Researcher: The surface in question is a charged helical stretch and the following loop on Group-specific protein from Bacillus. The binder is an antibody Fv, with heavy (HC) and light (LC) chains each numbered sequentially.

Target: MPKKKIEDFLTDSEKEELIENYKCLREARTKREANHFGEVVNHLLNKAKKRIIEDAGIPDENAATIQTKRKALF

Starting binder: VH: EVQLVESGGGLIQPGGSLRLSCAASGLTFSSYRMSWVRQAPGKGLEWVSVILNNGNTYYADSVKGRFTISRDNSKNTLYLQMNSLRAEDTAVYYCARRRSTSTSWGQGTLVTVSS VL: DIQMTQSPSSLSASVGDRVTITCQASQDISYNLNWYQQKPGKAPKLLIYDADSLQTGVPSRFSGSGSGTDFTFTISSLQPEDIATYYCQQTQSGSYTFGQGTRLEIK

Folding the sequences together gives this model.
């Protein structure tokens, strides 16, 4: 059975933004740059996570707990 | 499609009580946070209260101790019990259903608190 | 509670103009900000969620940007049907406070 991937829950524009910010994160030379690009990456991944939760019908019970597992997505 | 219909609004004197209802049609009422938001005539939106799917409730400071949010999942109905009403509680009261990526609103019910 | 300050409180613009509305949070709310449109006598309608995500069925002339404390809502080319009041709402904490609103009119 095919499984849905994270990218299936992002628009084409959001996927392009994710790829670009991952490149920028890998190439970052300062903590400030790394934090900036990391925040954008986290934002995009959190959008996908929210969409996955809604698609699966999972209750929005402690949304902060579900949404803050950034480590699991990286 | 989810539809939300508020009822129970009307004219009441200061110090009175009123119970608002919000009937929801949808598959799983218990899966969503439900909120009350009000709008005084000619004014902006003011969040009033929320009930989480785990039953926890939160209130705006302006209504704490006077208003109680509750839900009956078997009837797909959200309630707002309003006690000790004041003139400044006059508003259209909306119920809102929160999804992870969207929010649905009812059409509102008018509460007028006037002598 | 997190306070939301919206600017301007009202504005007039011509059809085809680019319109910009800003919203400032009293503390860092990350991307947890929604934008709503409300037409007279109607319930609010969600346009943008999570600062920059366009809700399904909303025209692409609407957009949002920002994070942290400073957020911007933009209509790239104003249309006559965009006459409404616009609200931001923080969704970081349980109090879900709104900005005071921006009334948009057509010249």
């Amino acid at each position: 059975m095919p499984k849905k991937k994270i990218e299936d829950f992002l628009t084409d524009s959001e996927k392009e933004e994710l790829i670009e910010n991952y490149k920028c994160l890998r190439e970052a030379r300062t903590k400030r740059e790394a934090n900036h690009f990391g925040e954008v990456v986290n934002h995009l991944l959190n959008k996908a996570k929210k969409r996955i939760i809604e698609d699966a019908g999972i209750p929005d019970e402690n949304a902060a707990t579900i949404q803050t597992k950034r480590k699991a997505l990286f | 499609e989810v539809q939300l219909v508020e009822s129970g609004g009307g004219l009441i004197q200061p110090g009175g009580s009123l119970r608002l209802s919000c009937a929801a049609s949808g598959l799983t009422f218990s899966s969503y946070r439900m909120s009350w938001v009000r709008q005084a005539p000619g004014k902006g939106l003011e969040w009033v209260s929320v009930i989480l799917n785990n039953g926890n409730t939160y209130y705006a400071d302006s209504v704490k101790g006077r208003f109680t949010i509750s839900r009956d999942n078997s009837k797909n109905t959200l309630y707002l019990q309003m006690n000790s009403l004041r003139a400044e509680d006059t508003a259209v009261y909306y119920c809102a259903r929160r999804r992870s990526t969207s929010t649905s609103w009812g059409q509102g019910t008018l509460v007028t608190v006037s002598s | 509670d997190i306070q939301m300050t919206q600017s301007p409180s009202s504005l007039s613009a011509s059809v085809g103009d680019r319109v910009t509305i800003t919203c400032q949070a009293s503390q860092d709310i990350s991307y947890n900000l929604n934008w709503y449109q409300q037409k007279p006598g109607k319930a609010p309608k969600l346009l943008i969620y999570d600062a920059d995500s366009l809700q399904t069925g909303v025209p692409s002339r609407f957009s949002g940007s920002g994070s942290g404390t400073d957020f911007t809502f933009t209509i790239s080319s104003l249309q006559p049907e965009d006459i409404a009041t616009y609200y931001c709402q923080q969704t970081q904490s349980g109090s879900y406070t709104f900005g005071q609103g921006t009334r948009l009119e057509i010249k």

Modeller: All structures and binding effects here are computed, not measured. The starting design, our first template, has no reliable pose.

Researcher: What happens with HC serine 31 to threonine, HC arginine 33 to isoleucine and LC tyrosine 31 to methionine?

Modeller: The predicted effect is negative. Neither design docks convincingly, so contacts cannot explain it.

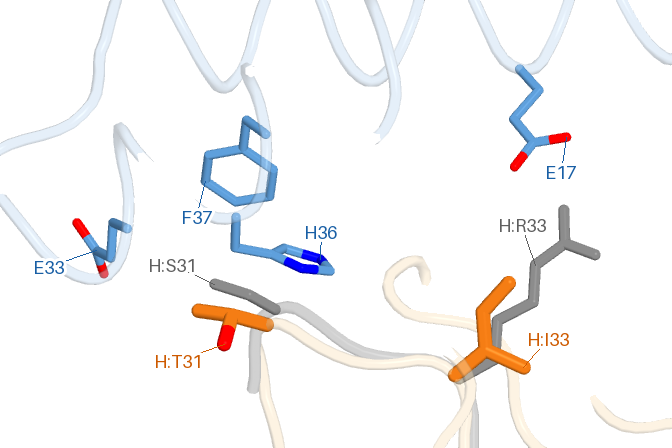
HC Thr31 and Ile33 near target Glu17, Glu33, His36 and Phe37, with old side chains gray, new ones orange and the target blue. Each close-up shows one of several predicted models, with close polar atoms joined by dashes; the discussion ignores those that don't recur across predictions.

Researcher: And HC asparagine 54 to serine with LC tyrosine 49 to tryptophan?

Modeller: A predicted gain, making this the template. A pose emerges in which LC Trp49, a framework residue, rests against target Lys47, Lys50 and Arg51. Its broad ring plausibly suits their long, positively charged side chains. HC Ser54 makes no consistent contact, though the two mutations' contributions cannot be separated.

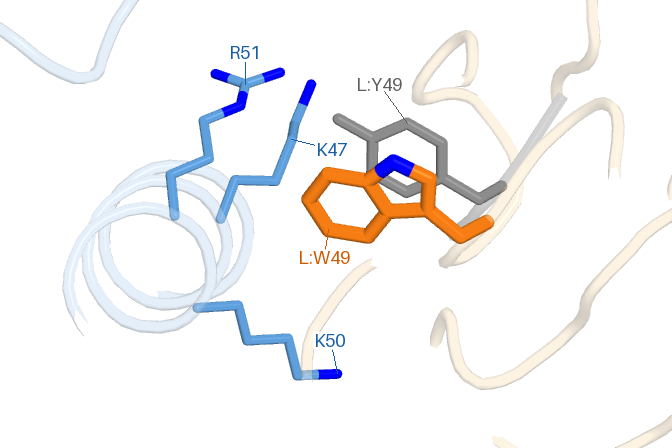
LC tyrosine 49 to tryptophan beside target Lys47, Lys50 and Arg51.

Researcher: What about HC serine 31 to glycine, HC serine 102 to aspartate and LC aspartate 50 to serine?

Modeller: This mutant brings a large predicted loss and no dependable pose. In the template, LC Asp50 forms a salt bridge with target Lys50, which serine cannot do. HC Ser102 hydrogen-bonds to target Glu54, which might repel an aspartate.

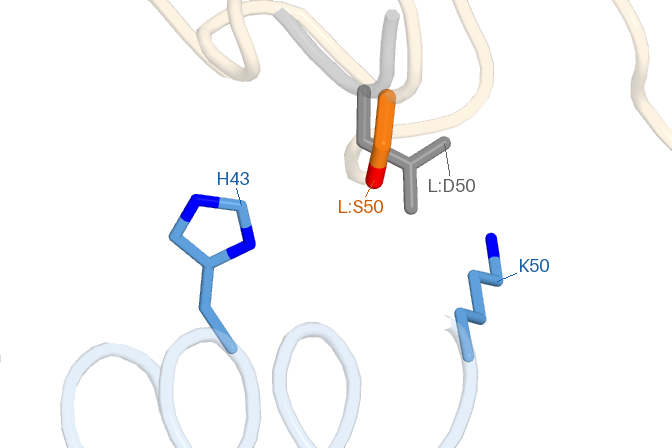
LC aspartate 50 to serine, overlaid near target His43 and Lys50.

Researcher: HC serine 100 to aspartate and LC glutamine 55 to lysine?

Modeller: The predicted effect is about neutral, so the template stays. HC Asp100, in CDR-H3, still touches target Lys50 but gives up serine's hydrogen bonds. HC Arg99 trades a backbone bond at target Glu54 for bonds at Ile53 and Ile58, perhaps compensating. LC position 55 remains off the interface.

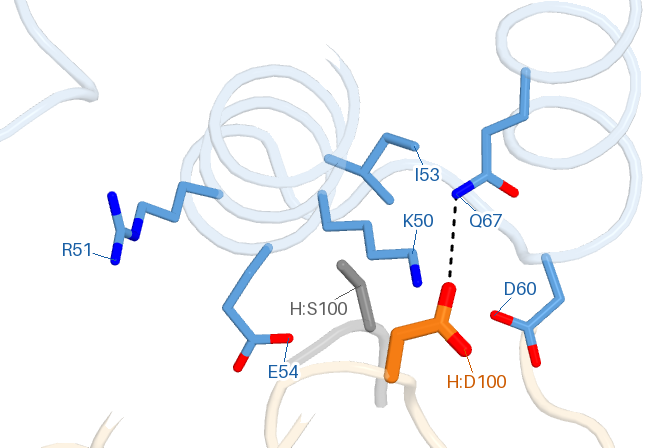
HC serine 100 to aspartate near target Lys50, Ile53 and Glu54.

Researcher: How about HC serine 31 to tyrosine, HC arginine 99 to lysine and LC tyrosine 31 to threonine?

Modeller: The predicted effect is strongly negative, leaving the docking uncertain. HC Arg99 holds target Glu54 through a salt bridge and a backbone hydrogen bond, an arrangement lysine may not reproduce. Threonine also removes the LC ring lying against target His43.

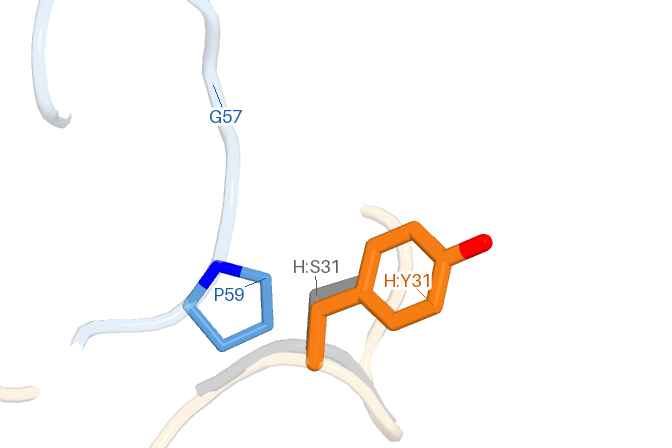
HC serine 31 to tyrosine, overlaid near target Gly57 and Pro59.

Researcher: Take HC asparagine 53 to aspartate, HC serine 102 to aspartate and LC serine 53 to threonine.

Modeller: That gives a predicted loss. The pose shifts, and HC positions 53 and 102 lose their hydrogen bonds to target Glu61 and Glu54, respectively, probably because acids now face acids. LC Thr53 gains a bond to target Lys47, apparently too little to compensate.

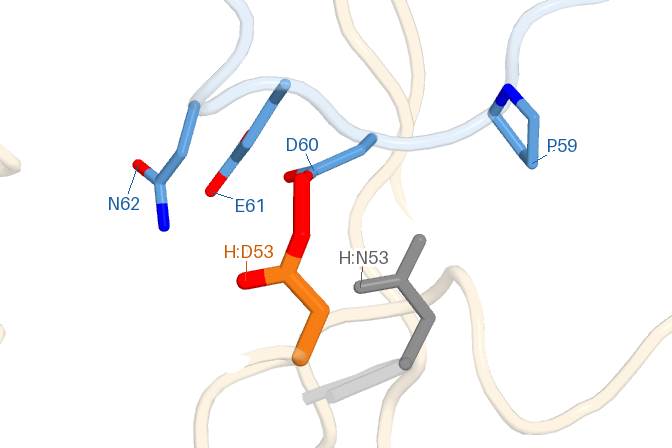
HC asparagine 53 to aspartate near target Asp60, Glu61 and Asn62.

Researcher: HC serine 100 to glutamine, HC threonine 101 to glycine and LC tyrosine 31 to phenylalanine?

Modeller: A large loss is predicted, with no trustworthy pose. HC Thr101 nestles against target Lys50, Arg51 and Glu54 and hydrogen-bonds to the last. Glycine removes that side chain and may loosen CDR-H3.

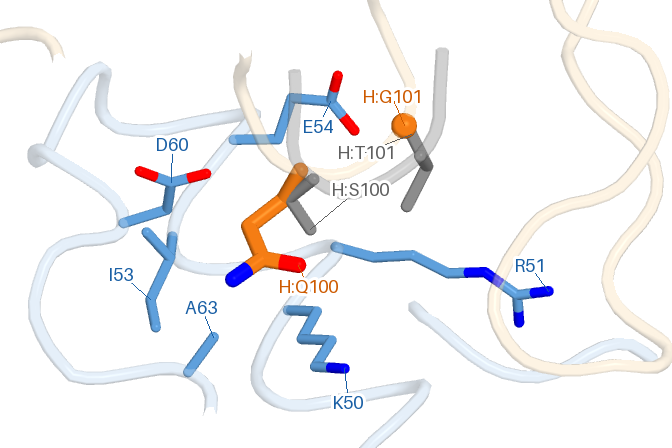
HC Gln100 and Gly101 near target Lys50, Arg51 and Glu54.

Researcher: And HC serine 100 to glutamate, again with HC threonine 101 to glycine and LC tyrosine 31 to phenylalanine?

Modeller: Again the predicted effect is strongly negative and the pose unresolved. The shared mutations are suspects, although both mutants also lengthen HC position 100.

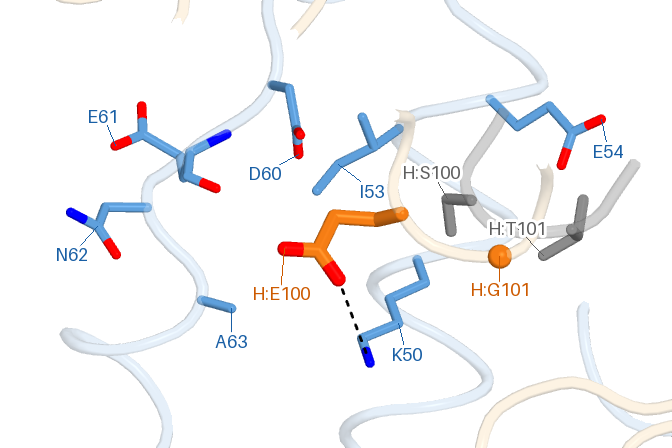
HC Glu100 and Gly101 near target Lys50, Glu54 and Asp60.

Researcher: What of HC tyrosine 32 to glutamine, HC serine 100 to aspartate and LC asparagine 32 to threonine?

Modeller: The predicted effect is positive, and this becomes the template. HC Asp100 stays against target Lys50 and bonds through its backbone to target Asp60, despite their like charges. HC Arg99 reaches the backbone of target Ile58, while both position 32 residues lose faint contacts. The earlier Asp100 mutant was neutral, so the combination probably matters.

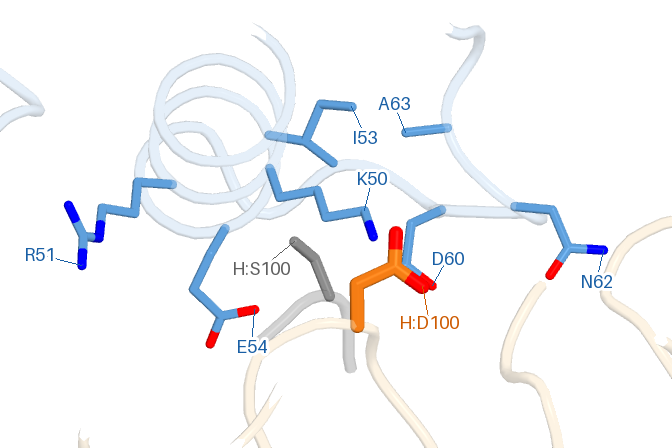
HC serine 100 to aspartate near target Lys50, Glu54 and Asp60.

Researcher: HC serine 31 to leucine with HC aspartate 100 to glutamine?

Modeller: Here the prediction is a loss. HC Leu31 touches target Pro59 just as serine does. HC Gln100 removes the like-charge pairing and adds contacts with target Ile53 and Glu54, but HC Arg99 loses its salt bridge to Glu54. That bridge may outweigh the additions.

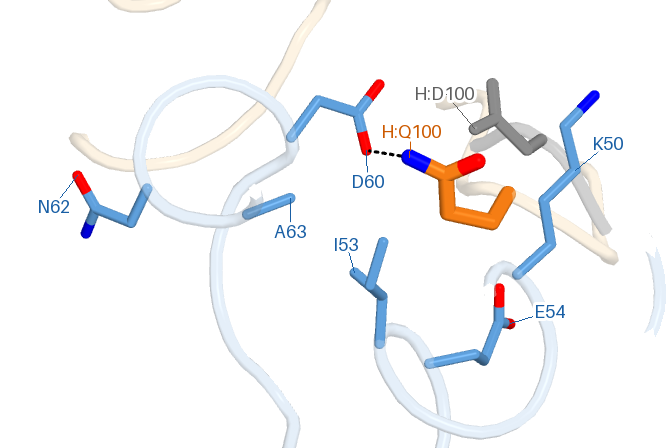
HC aspartate 100 to glutamine near target Ile53, Glu54 and Asp60.

Researcher: Consider HC arginine 98 to phenylalanine, LC aspartate 52 to proline and LC tyrosine 96 to tryptophan.

Modeller: A large predicted loss follows, without a credible pose. LC Asp52 hydrogen-bonds to target His43 and pairs with Lys47; proline's side chain can do neither. The other two positions have little or no target contact, but could affect the antibody's own packing.

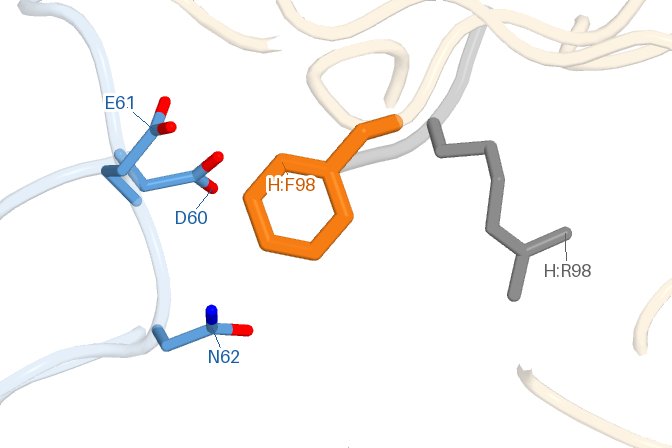
HC arginine 98 to phenylalanine, overlaid near target Asp60 and Glu61.

Researcher: HC arginine 99 to isoleucine, LC tryptophan 49 to glutamine and LC aspartate 52 to glutamate?

Modeller: The predicted effect is sharply negative, and no clear pose remains. This removes both the charge facing target Glu54 and the ring covering the basic patch, while lengthening the acid beside target Lys47. Any could contribute.

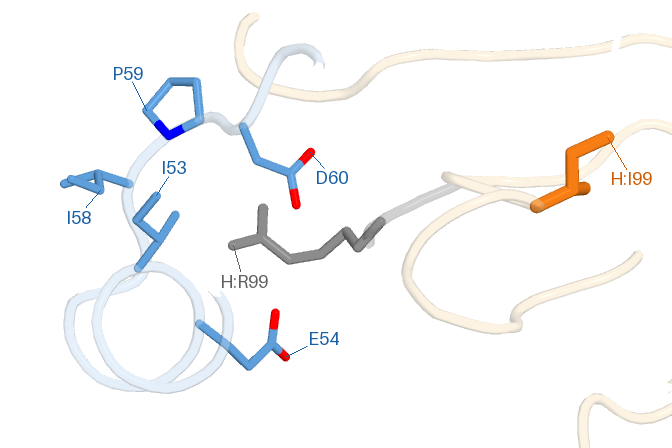
HC arginine 99 to isoleucine, overlaid near target Glu54, Ile58 and Asp60.

Researcher: What about HC serine 31 to asparagine, HC leucine 52 to tryptophan and HC asparagine 53 to phenylalanine?

Modeller: Expect a large predicted loss, with the docking in doubt. HC Leu52 and Asn53, in CDR-H2, both lie against target Glu61. Two bulky rings may crowd this acidic loop.

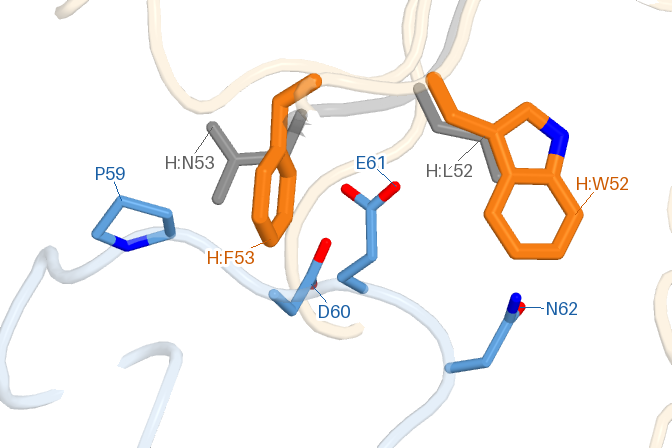
HC Trp52 and Phe53, overlaid near target Asp60 and Glu61.

Researcher: HC phenylalanine 29 to isoleucine, HC arginine 98 to lysine and LC glutamine 55 to lysine?

Modeller: This yields a predicted gain and replaces the template. None of the new residues contacts the target consistently, and HC Asp100 stops packing against target Asp60, though their charges stay close. The contacts do not explain the gain.

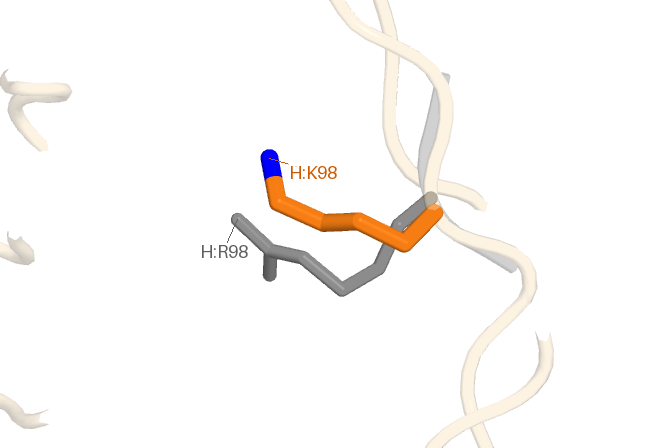
HC arginine 98 to lysine, with no target residue near enough to draw.

Researcher: And HC serine 54 to asparagine, HC aspartate 100 to serine and LC tryptophan 49 to tyrosine?

Modeller: These reversions cause a large predicted loss, and confidence in the pose disappears. In the template, HC Ser54 and Asp100 make backbone bonds to target Glu61 and Asp60, respectively, while LC Trp49 covers the basic patch. They seem to matter as a group, though their shares are unknown.

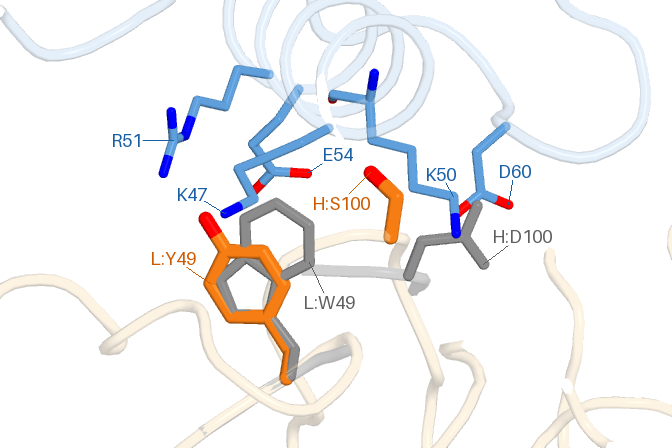
HC Ser100 and LC Tyr49, overlaid near target Lys47, Lys50, Arg51 and Asp60.

Researcher: HC arginine 33 to lysine, HC serine 102 to asparagine and LC aspartate 50 to serine?

Modeller: The predicted effect is heavily negative. The binder docks differently: HC position 33 swaps target Asp60 for Glu17, and LC position 50 leaves target Lys50 for His36 and Arg70. The original salt bridges may help fix its orientation.

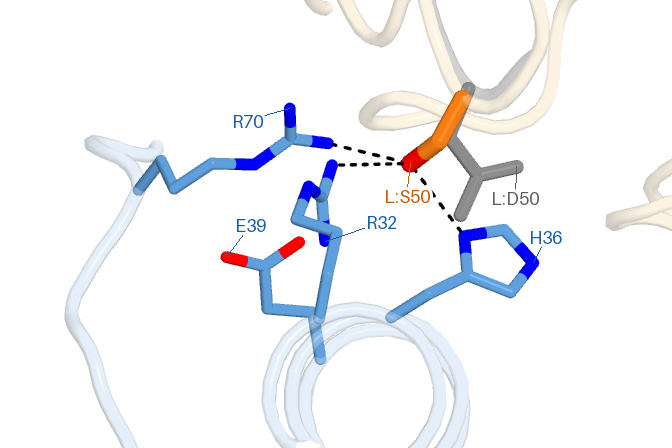
LC aspartate 50 to serine, overlaid near target His36 and Arg70.

Researcher: How about HC asparagine 53 to tryptophan, LC tyrosine 31 to methionine and LC aspartate 50 to asparagine?

Modeller: The result is a large predicted loss and no convincing pose. LC Asn50 lacks the charge to pair with target Lys50, methionine removes the ring beside target His43, and tryptophan may crowd target Glu61.

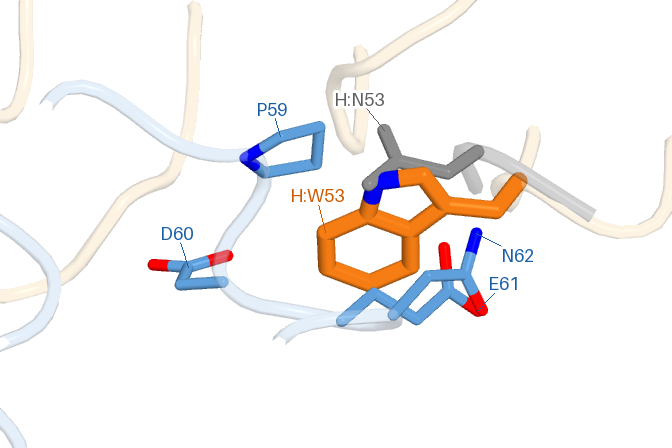
HC asparagine 53 to tryptophan, overlaid near target Asp60 and Glu61.

Researcher: Which design comes out best?

Modeller: The template carrying HC Ile29, Gln32, Ser54, Lys98 and Asp100 with LC Thr32, Trp49 and Lys55. It shows a large predicted gain over the start, with moderate confidence in its interface.

Final binder: VH: EVQLVESGGGLIQPGGSLRLSCAASGLTISSQRMSWVRQAPGKGLEWVSVILNSGNTYYADSVKGRFTISRDNSKNTLYLQMNSLRAEDTAVYYCARKRDTSTSWGQGTLVTVSS VL: DIQMTQSPSSLSASVGDRVTITCQASQDISYTLNWYQQKPGKAPKLLIWDADSLKTGVPSRFSGSGSGTDFTFTISSLQPEDIATYYCQQTQSGSYTFGQGTRLEIK

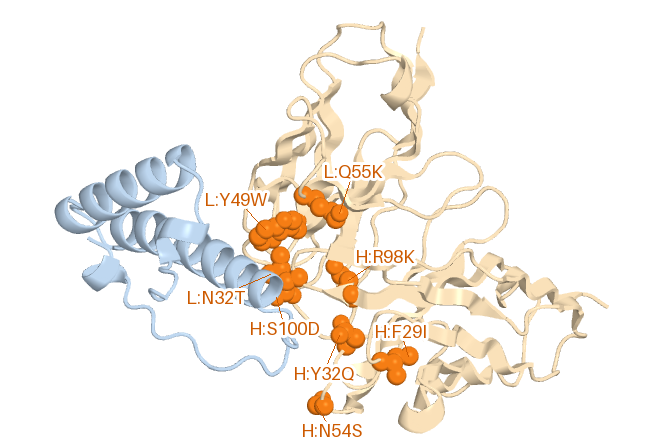
The final complex, with the target pale blue, the binder pale orange and mutated side chains as orange spheres.

Researcher: What does this target want from a binder?

Modeller: The predictions favor matching two oppositely charged patches. For target His43, Lys47, Lys50 and Arg51, they favor tryptophan at LC 49, aspartates at LC 50 and 52, and tyrosine at LC 31. For target Glu54, Asp60 and Glu61, they favor arginines at HC 33 and 99 and compact, neutral polar residues at HC 53 and 54. HC Asp100 and Thr101 span the patches.

They disfavor breaking those salt bridges, acids at HC 53 or 102, bulky rings at HC 52 or 53, and glycine at HC 101. Since every mutant combines mutations, each single-position preference remains an inference.